Designing a minibinder against a RelE/StbE family toxin

The target is an mRNA interferase toxin of the RelE/StbE family, part of a type II toxin-antitoxin system in Lactobacillus crispatus. Its binding site is mostly helical, with contributions from a strand and nearby loops, and it mixes charged and hydrophobic side chains.

Target sequence: MKRRELRYEEACKKDLKFLSKVDRTIITDVKAAVDILLDYELLPDEYKDHPLQRLYSGYNDFHVRDPEKGEKPDDKNDVVIYKLQNSGKKLLLVRVGSHLKLFHDQYSSK

Starting binder, 82 residues: MTIREAIKEAIEKALKEIEAEGEENDEALKQFADDLEEFLIVYYGDDDDDDDPDYNVEEFAKAIIRYIRLARRHLRFLKKQQ

Predicted starting complex, target first:
Amino acid sequence: MKRRELRYEEACKKDLKFLSKVDRTIITDVKAAVDILLDYELLPDEYKDHPLQRLYSGYNDFHVRDPEKGEKPDDKNDVVIYKLQNSGKKLLLVRVGSHLKLFHDQYSSK
Amino acid sequence: MTIREAIKEAIEKALKEIEAEGEENDEALKQFADDLEEFLIVYYGDDDDDDDPDYNVEEFAKAIIRYIRLARRHLRFLKKQQ
């Protein structure tokens, strides 16, 4: 498999910048997972990478880290939303943030 | 201290700690550190205006060590995929 080209939406750049000030370790976790996606089709199972449905059909998300003790899955963990383009030759990072915030902000039909 | 200076210092601290723990500091590791520095500057460095004393270089270095160890697993993963 050929290494993909990495692209960022501007919203993703802003998301990463915001998160870097709130949680200084998030950027390195995101980069580690993205490095795998650039060279491989699958992330390790711990990222819980999965395709999204409905409004986000054609997109995937993965969890950057596990929930903190006592947190609910839907209320919490930062996810990366991404999309493959050009028959998988391009990896587009779309957003990064808590699951609740990102899907609420994207007018999720859920 | 600027965020750029904090990033450079944290990377150097992380590499020193990796060597002190007995892990090899080879060319592949140095390349990962260079790639990470460039990546972090893109996202942290947009706010160049700050002498924020709240930056904790030691916590930053720990995150960088974690990344480097993940990147080493990535190299082993690549080796298996070939």

All structures and outcomes here are computed, and none has been tested by experiment. Every mutation is in the binder, whose second and third helices face the site. Each mutant is compared with its parent, the best design so far, which stays in place unless a mutation is said to be kept.

1. Binder Tyr67, in helix 3, rests on target Thr28, Lys31 and Ala32 and hydrogen-bonds to target Asp35. What does Y67N do? It is predicted to destabilize the complex severely, and no reliable binding mode emerges. Asparagine is polar, but probably too short to cover that surface and reach the aspartate.

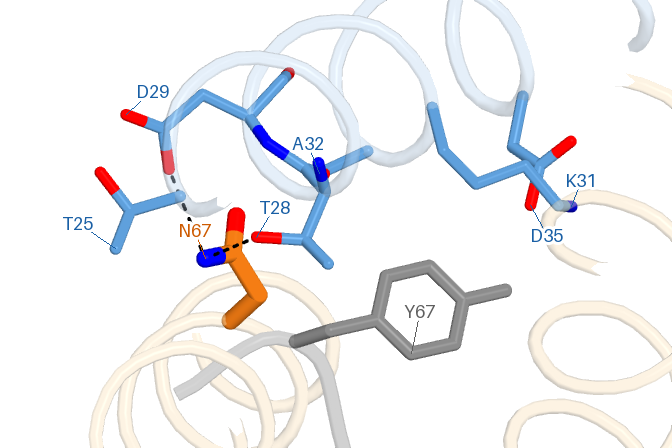
Y67N beside target Thr28, Lys31, Ala32 and Asp35, with the old side chain gray, the new one orange and target residues blue. Each close-up shows one of several predicted models, with close polar atoms joined by dashes; only those that persist from model to model count as bonds in the text.

2. Leu36, in binder helix 2, lies against target Thr28 and Lys31. How does L36F fare? The mutant is a poorer predicted binder, and its placement on the target is uncertain. A rigid ring may not fit where the branched leucine does.

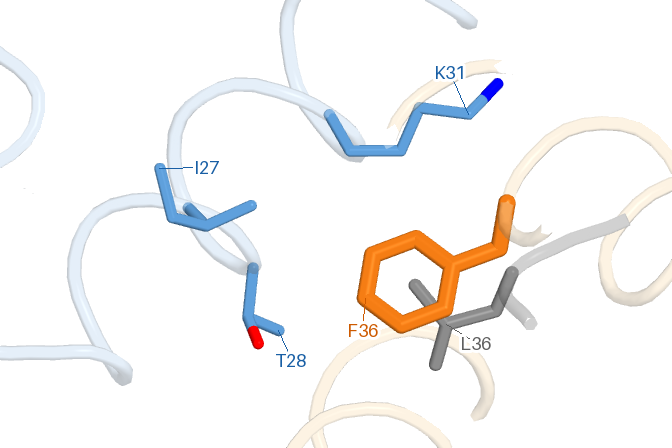
L36F with target Ile27, Thr28 and Lys31.

3. Binder Tyr43, in helix 2, touches target Tyr8, Lys13 and Leu16 and hydrogen-bonds to that Tyr8. What follows when Y43F removes its hydroxyl? The change is expected to enhance affinity, and it is kept. The ring loses the hydrogen bond, retains its neighbors and adds target Ile27. Elsewhere, binder Phe39 reaches target Leu6 and binder Tyr44 bonds to target Ser20. A wholly nonpolar ring probably settles better beside the leucine and isoleucine.

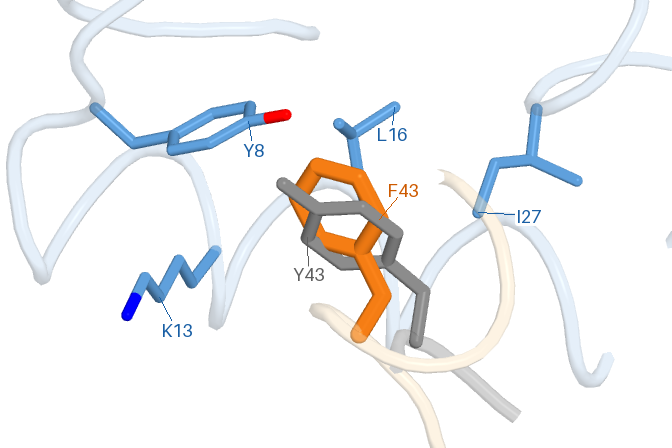
Y43F among target Tyr8, Lys13, Leu16 and Ile27.

4. Phe32, in binder helix 2, has no steady contact with the target. Does F32W make a difference? It is predicted to be harmless but no help. The larger ring finds no lasting partner on the target either.

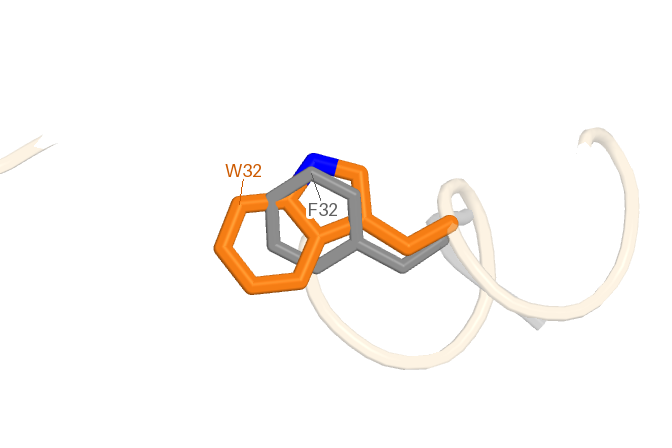
F32W, with no target residue close enough to be drawn.

5. Lys79, late in binder helix 3, also lacks a steady partner. What happens when K79M removes its charge? Predicted binding is about the same. Methionine stays off the target too, and the loss elsewhere of binder Phe39's contact with target Leu6 and binder Tyr67's bond to target Lys31 has little apparent cost.

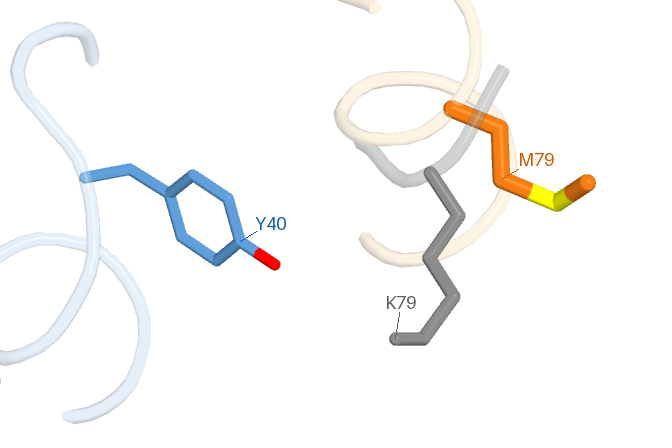
K79M near target Tyr40.

6. In the parent, binder His74 of helix 3 touches target Ile36 and Tyr47 and hydrogen-bonds to the latter. What is the effect of H74W? It is computed to be neutral. Tryptophan keeps Ile36 but exchanges Tyr47 for target Pro44 and Glu46, so the new surface may simply offset the lost bond.

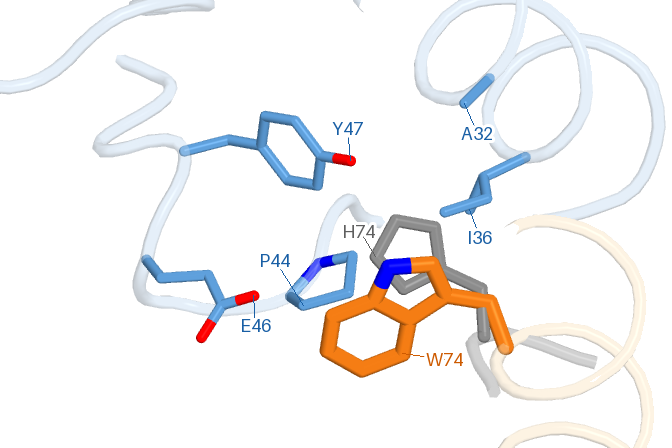
H74W with target Ile36, Pro44, Glu46 and Tyr47.

7. Gln82, the binder's last residue, only grazes target Tyr40. How does Q82Y compare? Expected affinity hardly moves. The new ring does lie against Tyr40, but a contact at a probably mobile chain end may be worth little.

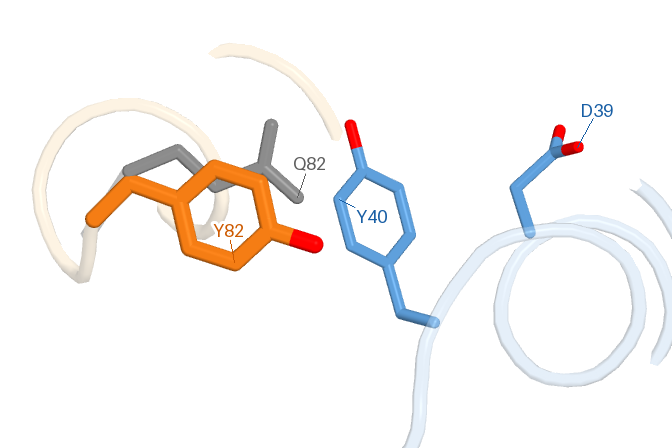
Q82Y near target Asp39 and Tyr40.

8. Binder Tyr67 covers target Thr28, Lys31 and Ala32, and in this parent hydrogen-bonds to both Lys31 and target Asp35. What comes of Y67W? The mutant is a much poorer predicted binder, with no dependable docked structure. Tryptophan is aromatic and can donate a hydrogen bond, but its bulk and geometry probably cannot reproduce tyrosine's fit.

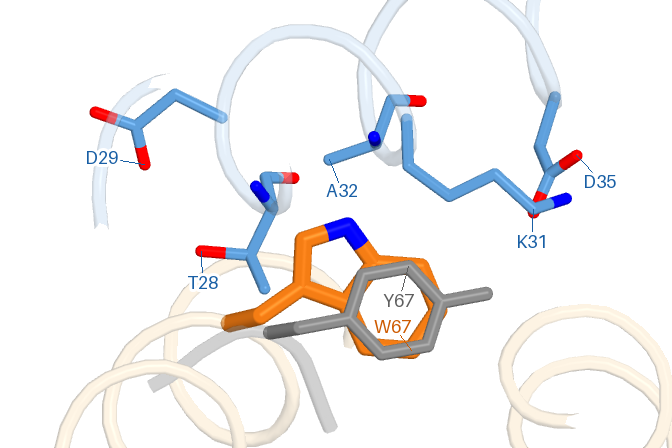
Y67W with target Thr28, Lys31, Ala32 and Asp35.

9. Binder Phe43 sits among target Tyr8, Lys13, Leu16 and Ile27. How does the site respond to F43D? The mutation is computed to be highly unfavorable, and the binder cannot be placed with confidence. Even with lysines nearby, a small charged group is likely a poor substitute for a ring on this hydrophobic patch.

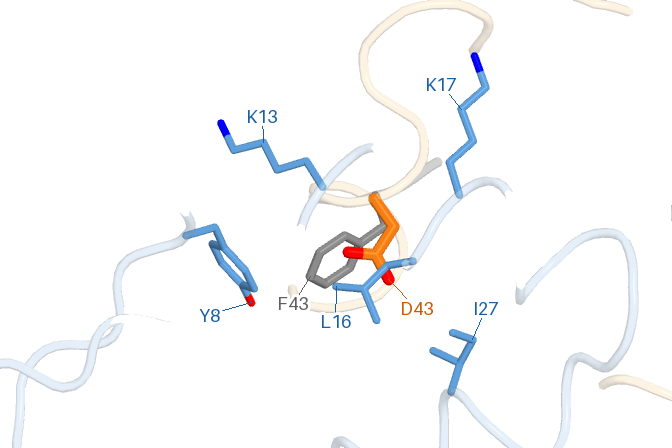
F43D among target Tyr8, Lys13, Leu16, Lys17 and Ile27.

10. Binder Tyr67 both covers target Thr28, Lys31 and Ala32 and bonds to target Lys31 and Asp35. Where does Y67L leave the design? It is expected to reduce affinity sharply, and no trustworthy arrangement of the complex appears. Leucine is hydrophobic, but lacks the reach and the hydroxyl that this position seems to need.

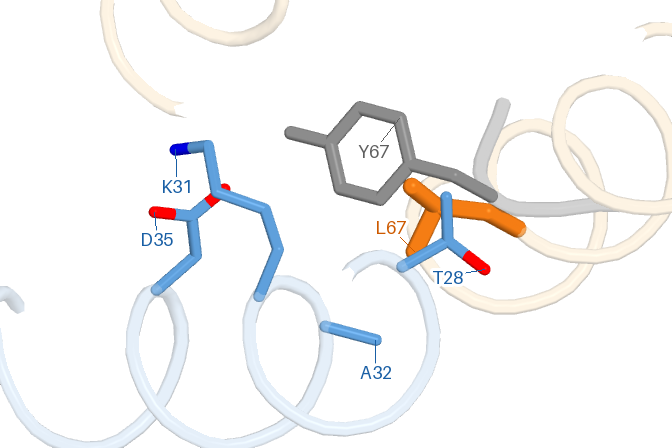
Y67L with target Thr28, Lys31, Ala32 and Asp35.

11. Binder Gln82 just brushes target Tyr40. What does the flexible, nonpolar side chain of Q82M change? Predicted binding stays level. Methionine settles against Tyr40, as tyrosine did, which again suggests that this terminal contact matters little.

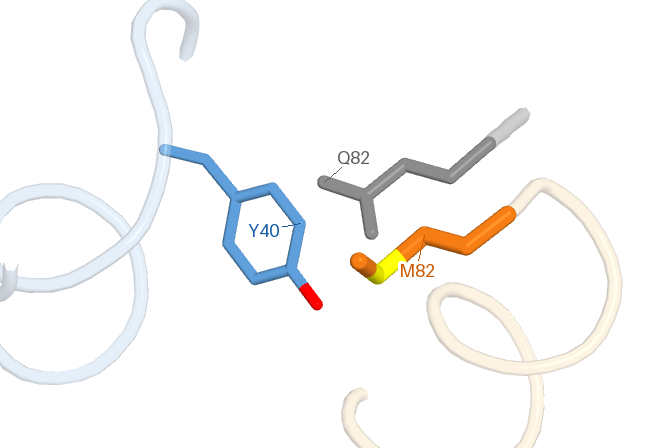
Q82M beside target Tyr40.

12. Phe39, in binder helix 2, contacts target Leu6, Tyr8, Ile27 and Lys31. What is the result of F39E? It is predicted to be harmful. Glutamate forms a salt bridge with Lys31, but gives up the other neighbors and sits near the like charge of target Asp35. Binder Leu40 also loses target Ile27. The ion pair apparently cannot repay the lost hydrophobic contact.

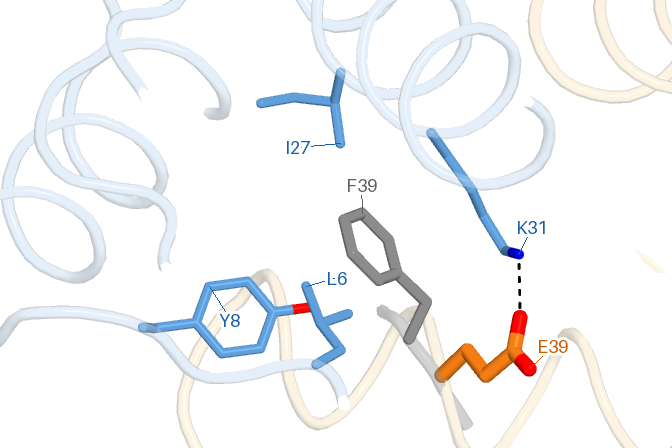
F39E with target Leu6, Tyr8, Ile27 and Lys31.

13. Asp47, in the binder loop after helix 2, touches target Lys17 and forms a salt bridge with it. What does D47L do? It is predicted to stabilize the complex greatly, and it joins Y43F in the parent. Leucine itself makes no steady target contact. Instead, helix 2 engages differently: binder Phe32 meets target Asp35, and binder Phe43 and Tyr44 gain contacts with target Ser20, while binder Phe39 leaves target Leu6 and Tyr8. The benefit may be indirect, through a change in this acidic loop that reseats the helix, though the contacts do not establish this.

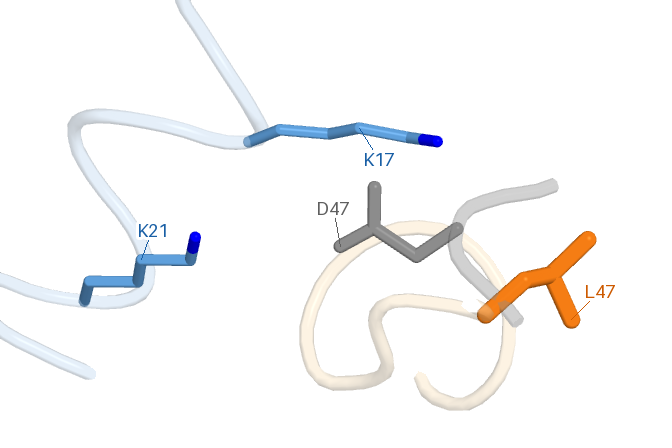
D47L near target Lys17 and Lys21.

14. Ala63, in binder helix 3, sits against target Arg24 and Thr25. How does A63L turn out? It is computed to be strongly unfavorable. Leucine touches the same residues, but binder Phe43 loses target Tyr8 and Lys13, and binder Phe32 loses target Asp35. Although other contacts form, the extra bulk probably wedges the binder out of position.

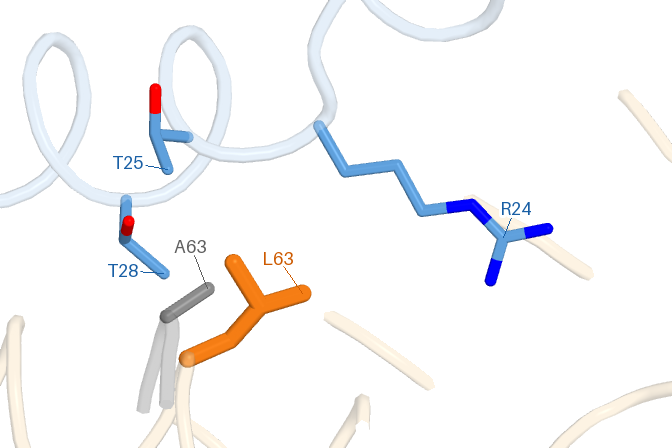
A63L with target Arg24, Thr25 and Thr28.

15. Leu78, near the end of binder helix 3, rests on target Ile36 and Tyr40. Does its isomer, in L78I, behave differently? The mutant is a better predicted binder and becomes the parent. Isoleucine has the same partners, while binder His74 gains target Ala32. The different branching may let the helix sit more snugly, although the contacts change too little to say.

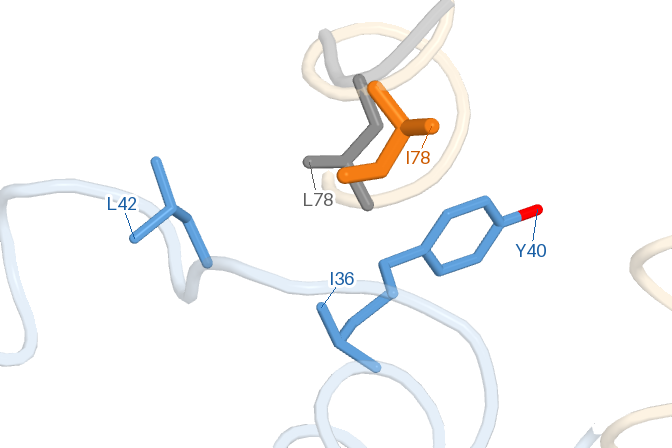
L78I with target Ile36, Tyr40 and Leu42.

16. Binder Tyr67 still lies across target Thr28, Lys31 and Ala32, bonded to target Lys31 and Asp35. What happens when Y67F takes away only the hydroxyl? A large drop in affinity is expected. The ring keeps its packing, but the hydrogen bonds vanish and binder Phe32 loses its hold on target Lys31, Asp35 and Ile36. With the other substitutions here, this suggests that the ring's value depends on the hydroxyl it positions.

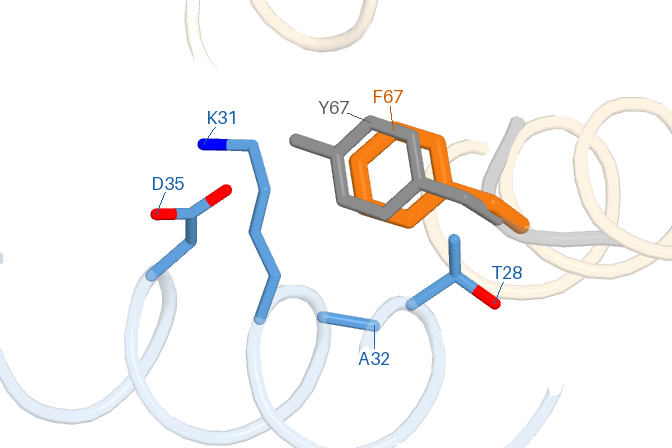
Y67F with target Thr28, Lys31, Ala32 and Asp35.

17. Arg66, in binder helix 3, touches target Thr25 and forms a salt bridge with target Asp29, close to the like charge of target Arg65. What does R66K, which preserves the charge, bring? It is predicted to be very harmful. Lysine keeps the salt bridge and touches target Pro67, but no longer lies against Thr25 or Asp29, and binder Ala63 and Leu70 lose contacts too. Arginine's broad, flat end probably supplies a fit that charge alone cannot.

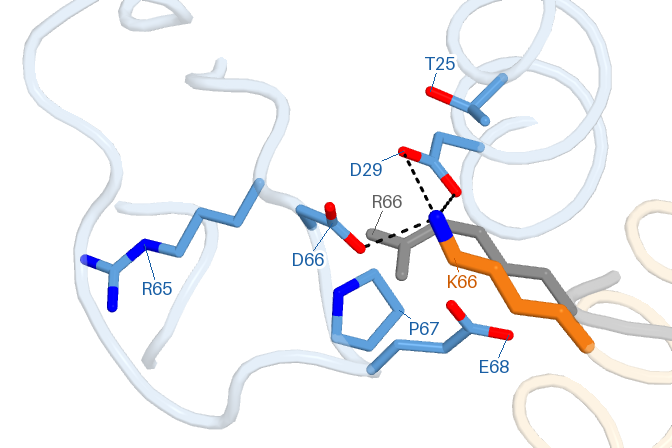
R66K with target Thr25, Asp29, Arg65 and Pro67.

18. Binder Phe32 now touches target Asp35 and Ile36 and makes a backbone hydrogen bond to target Lys31. How does F32W fare in this parent? Here it is a poorer predicted binder. Tryptophan retains those interactions, reaches target Tyr40 and hydrogen-bonds to target Asp39, so the contacts do not explain the decline. A mutation that is neutral in one parent need not be so in another.

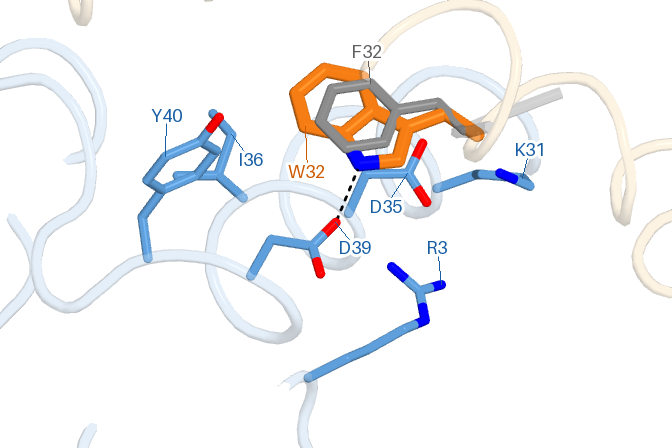
F32W with target Lys31, Asp35, Ile36, Asp39 and Tyr40.

19. Binder Leu36 now touches only target Lys31. What does L36F do in this setting? It is predicted to destabilize the complex badly. The ring adds target Thr28, but binder Asp35 loses its salt bridge to target Lys31, binder Phe32 leaves target Ile36, and binder Phe43 loses its backbone bond to target Ser20. As before, the ring seems too bulky, here disturbing its neighbors along helix 2.

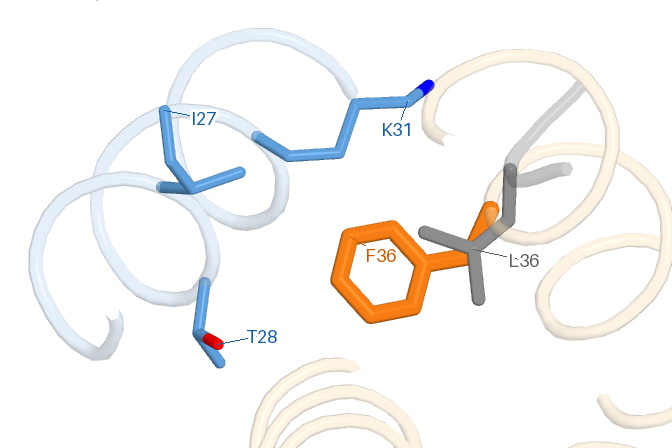
L36F beside target Ile27, Thr28 and Lys31.

The best design overall is Y43F+D47L+L78I, a far better predicted binder than the start, with a confidently modelled interface.

Final sequence: MTIREAIKEAIEKALKEIEAEGEENDEALKQFADDLEEFLIVFYGDLDDDDDPDYNVEEFAKAIIRYIRLARRHLRFIKKQQ

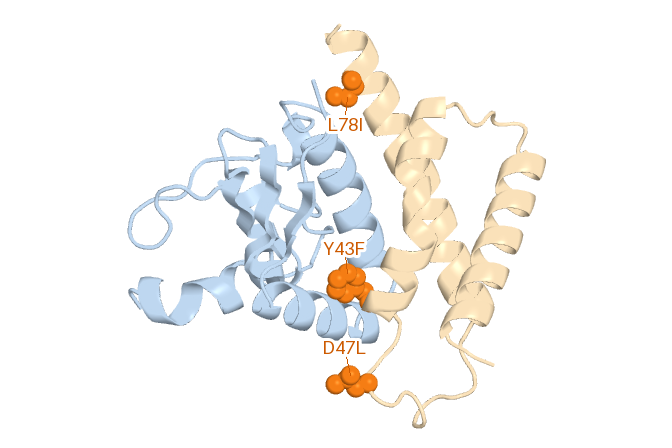
The final complex, with the target pale blue, the binder pale orange and the side chains that differ from the start as orange spheres.

On helix 2 of the binder, the predictions favor nonpolar rings: Phe43 against target Tyr8, Lys13, Leu16 and Ile27, and Phe39 against target Ile27 and Lys31. Acidic replacements at either position are unfavorable, despite the nearby lysines. In the following loop, leucine is preferred to aspartate at binder position 47, even at the cost of a salt bridge.

On helix 3, they favor Tyr67, with its ring on target Thr28, Lys31 and Ala32 and its hydroxyl toward target Lys31 and Asp35. They also favor Arg66 over lysine beside target Thr25 and Asp29, and Ile78 over leucine against target Ile36 and Tyr40.

Extra bulk is best avoided at binder Leu36 and Ala63, and at Phe32 once it meets the target, while the changes tried at binder positions 74, 79 and 82 bring no predicted gain. In these models, the target rewards a close fit of the right shape more than added contacts.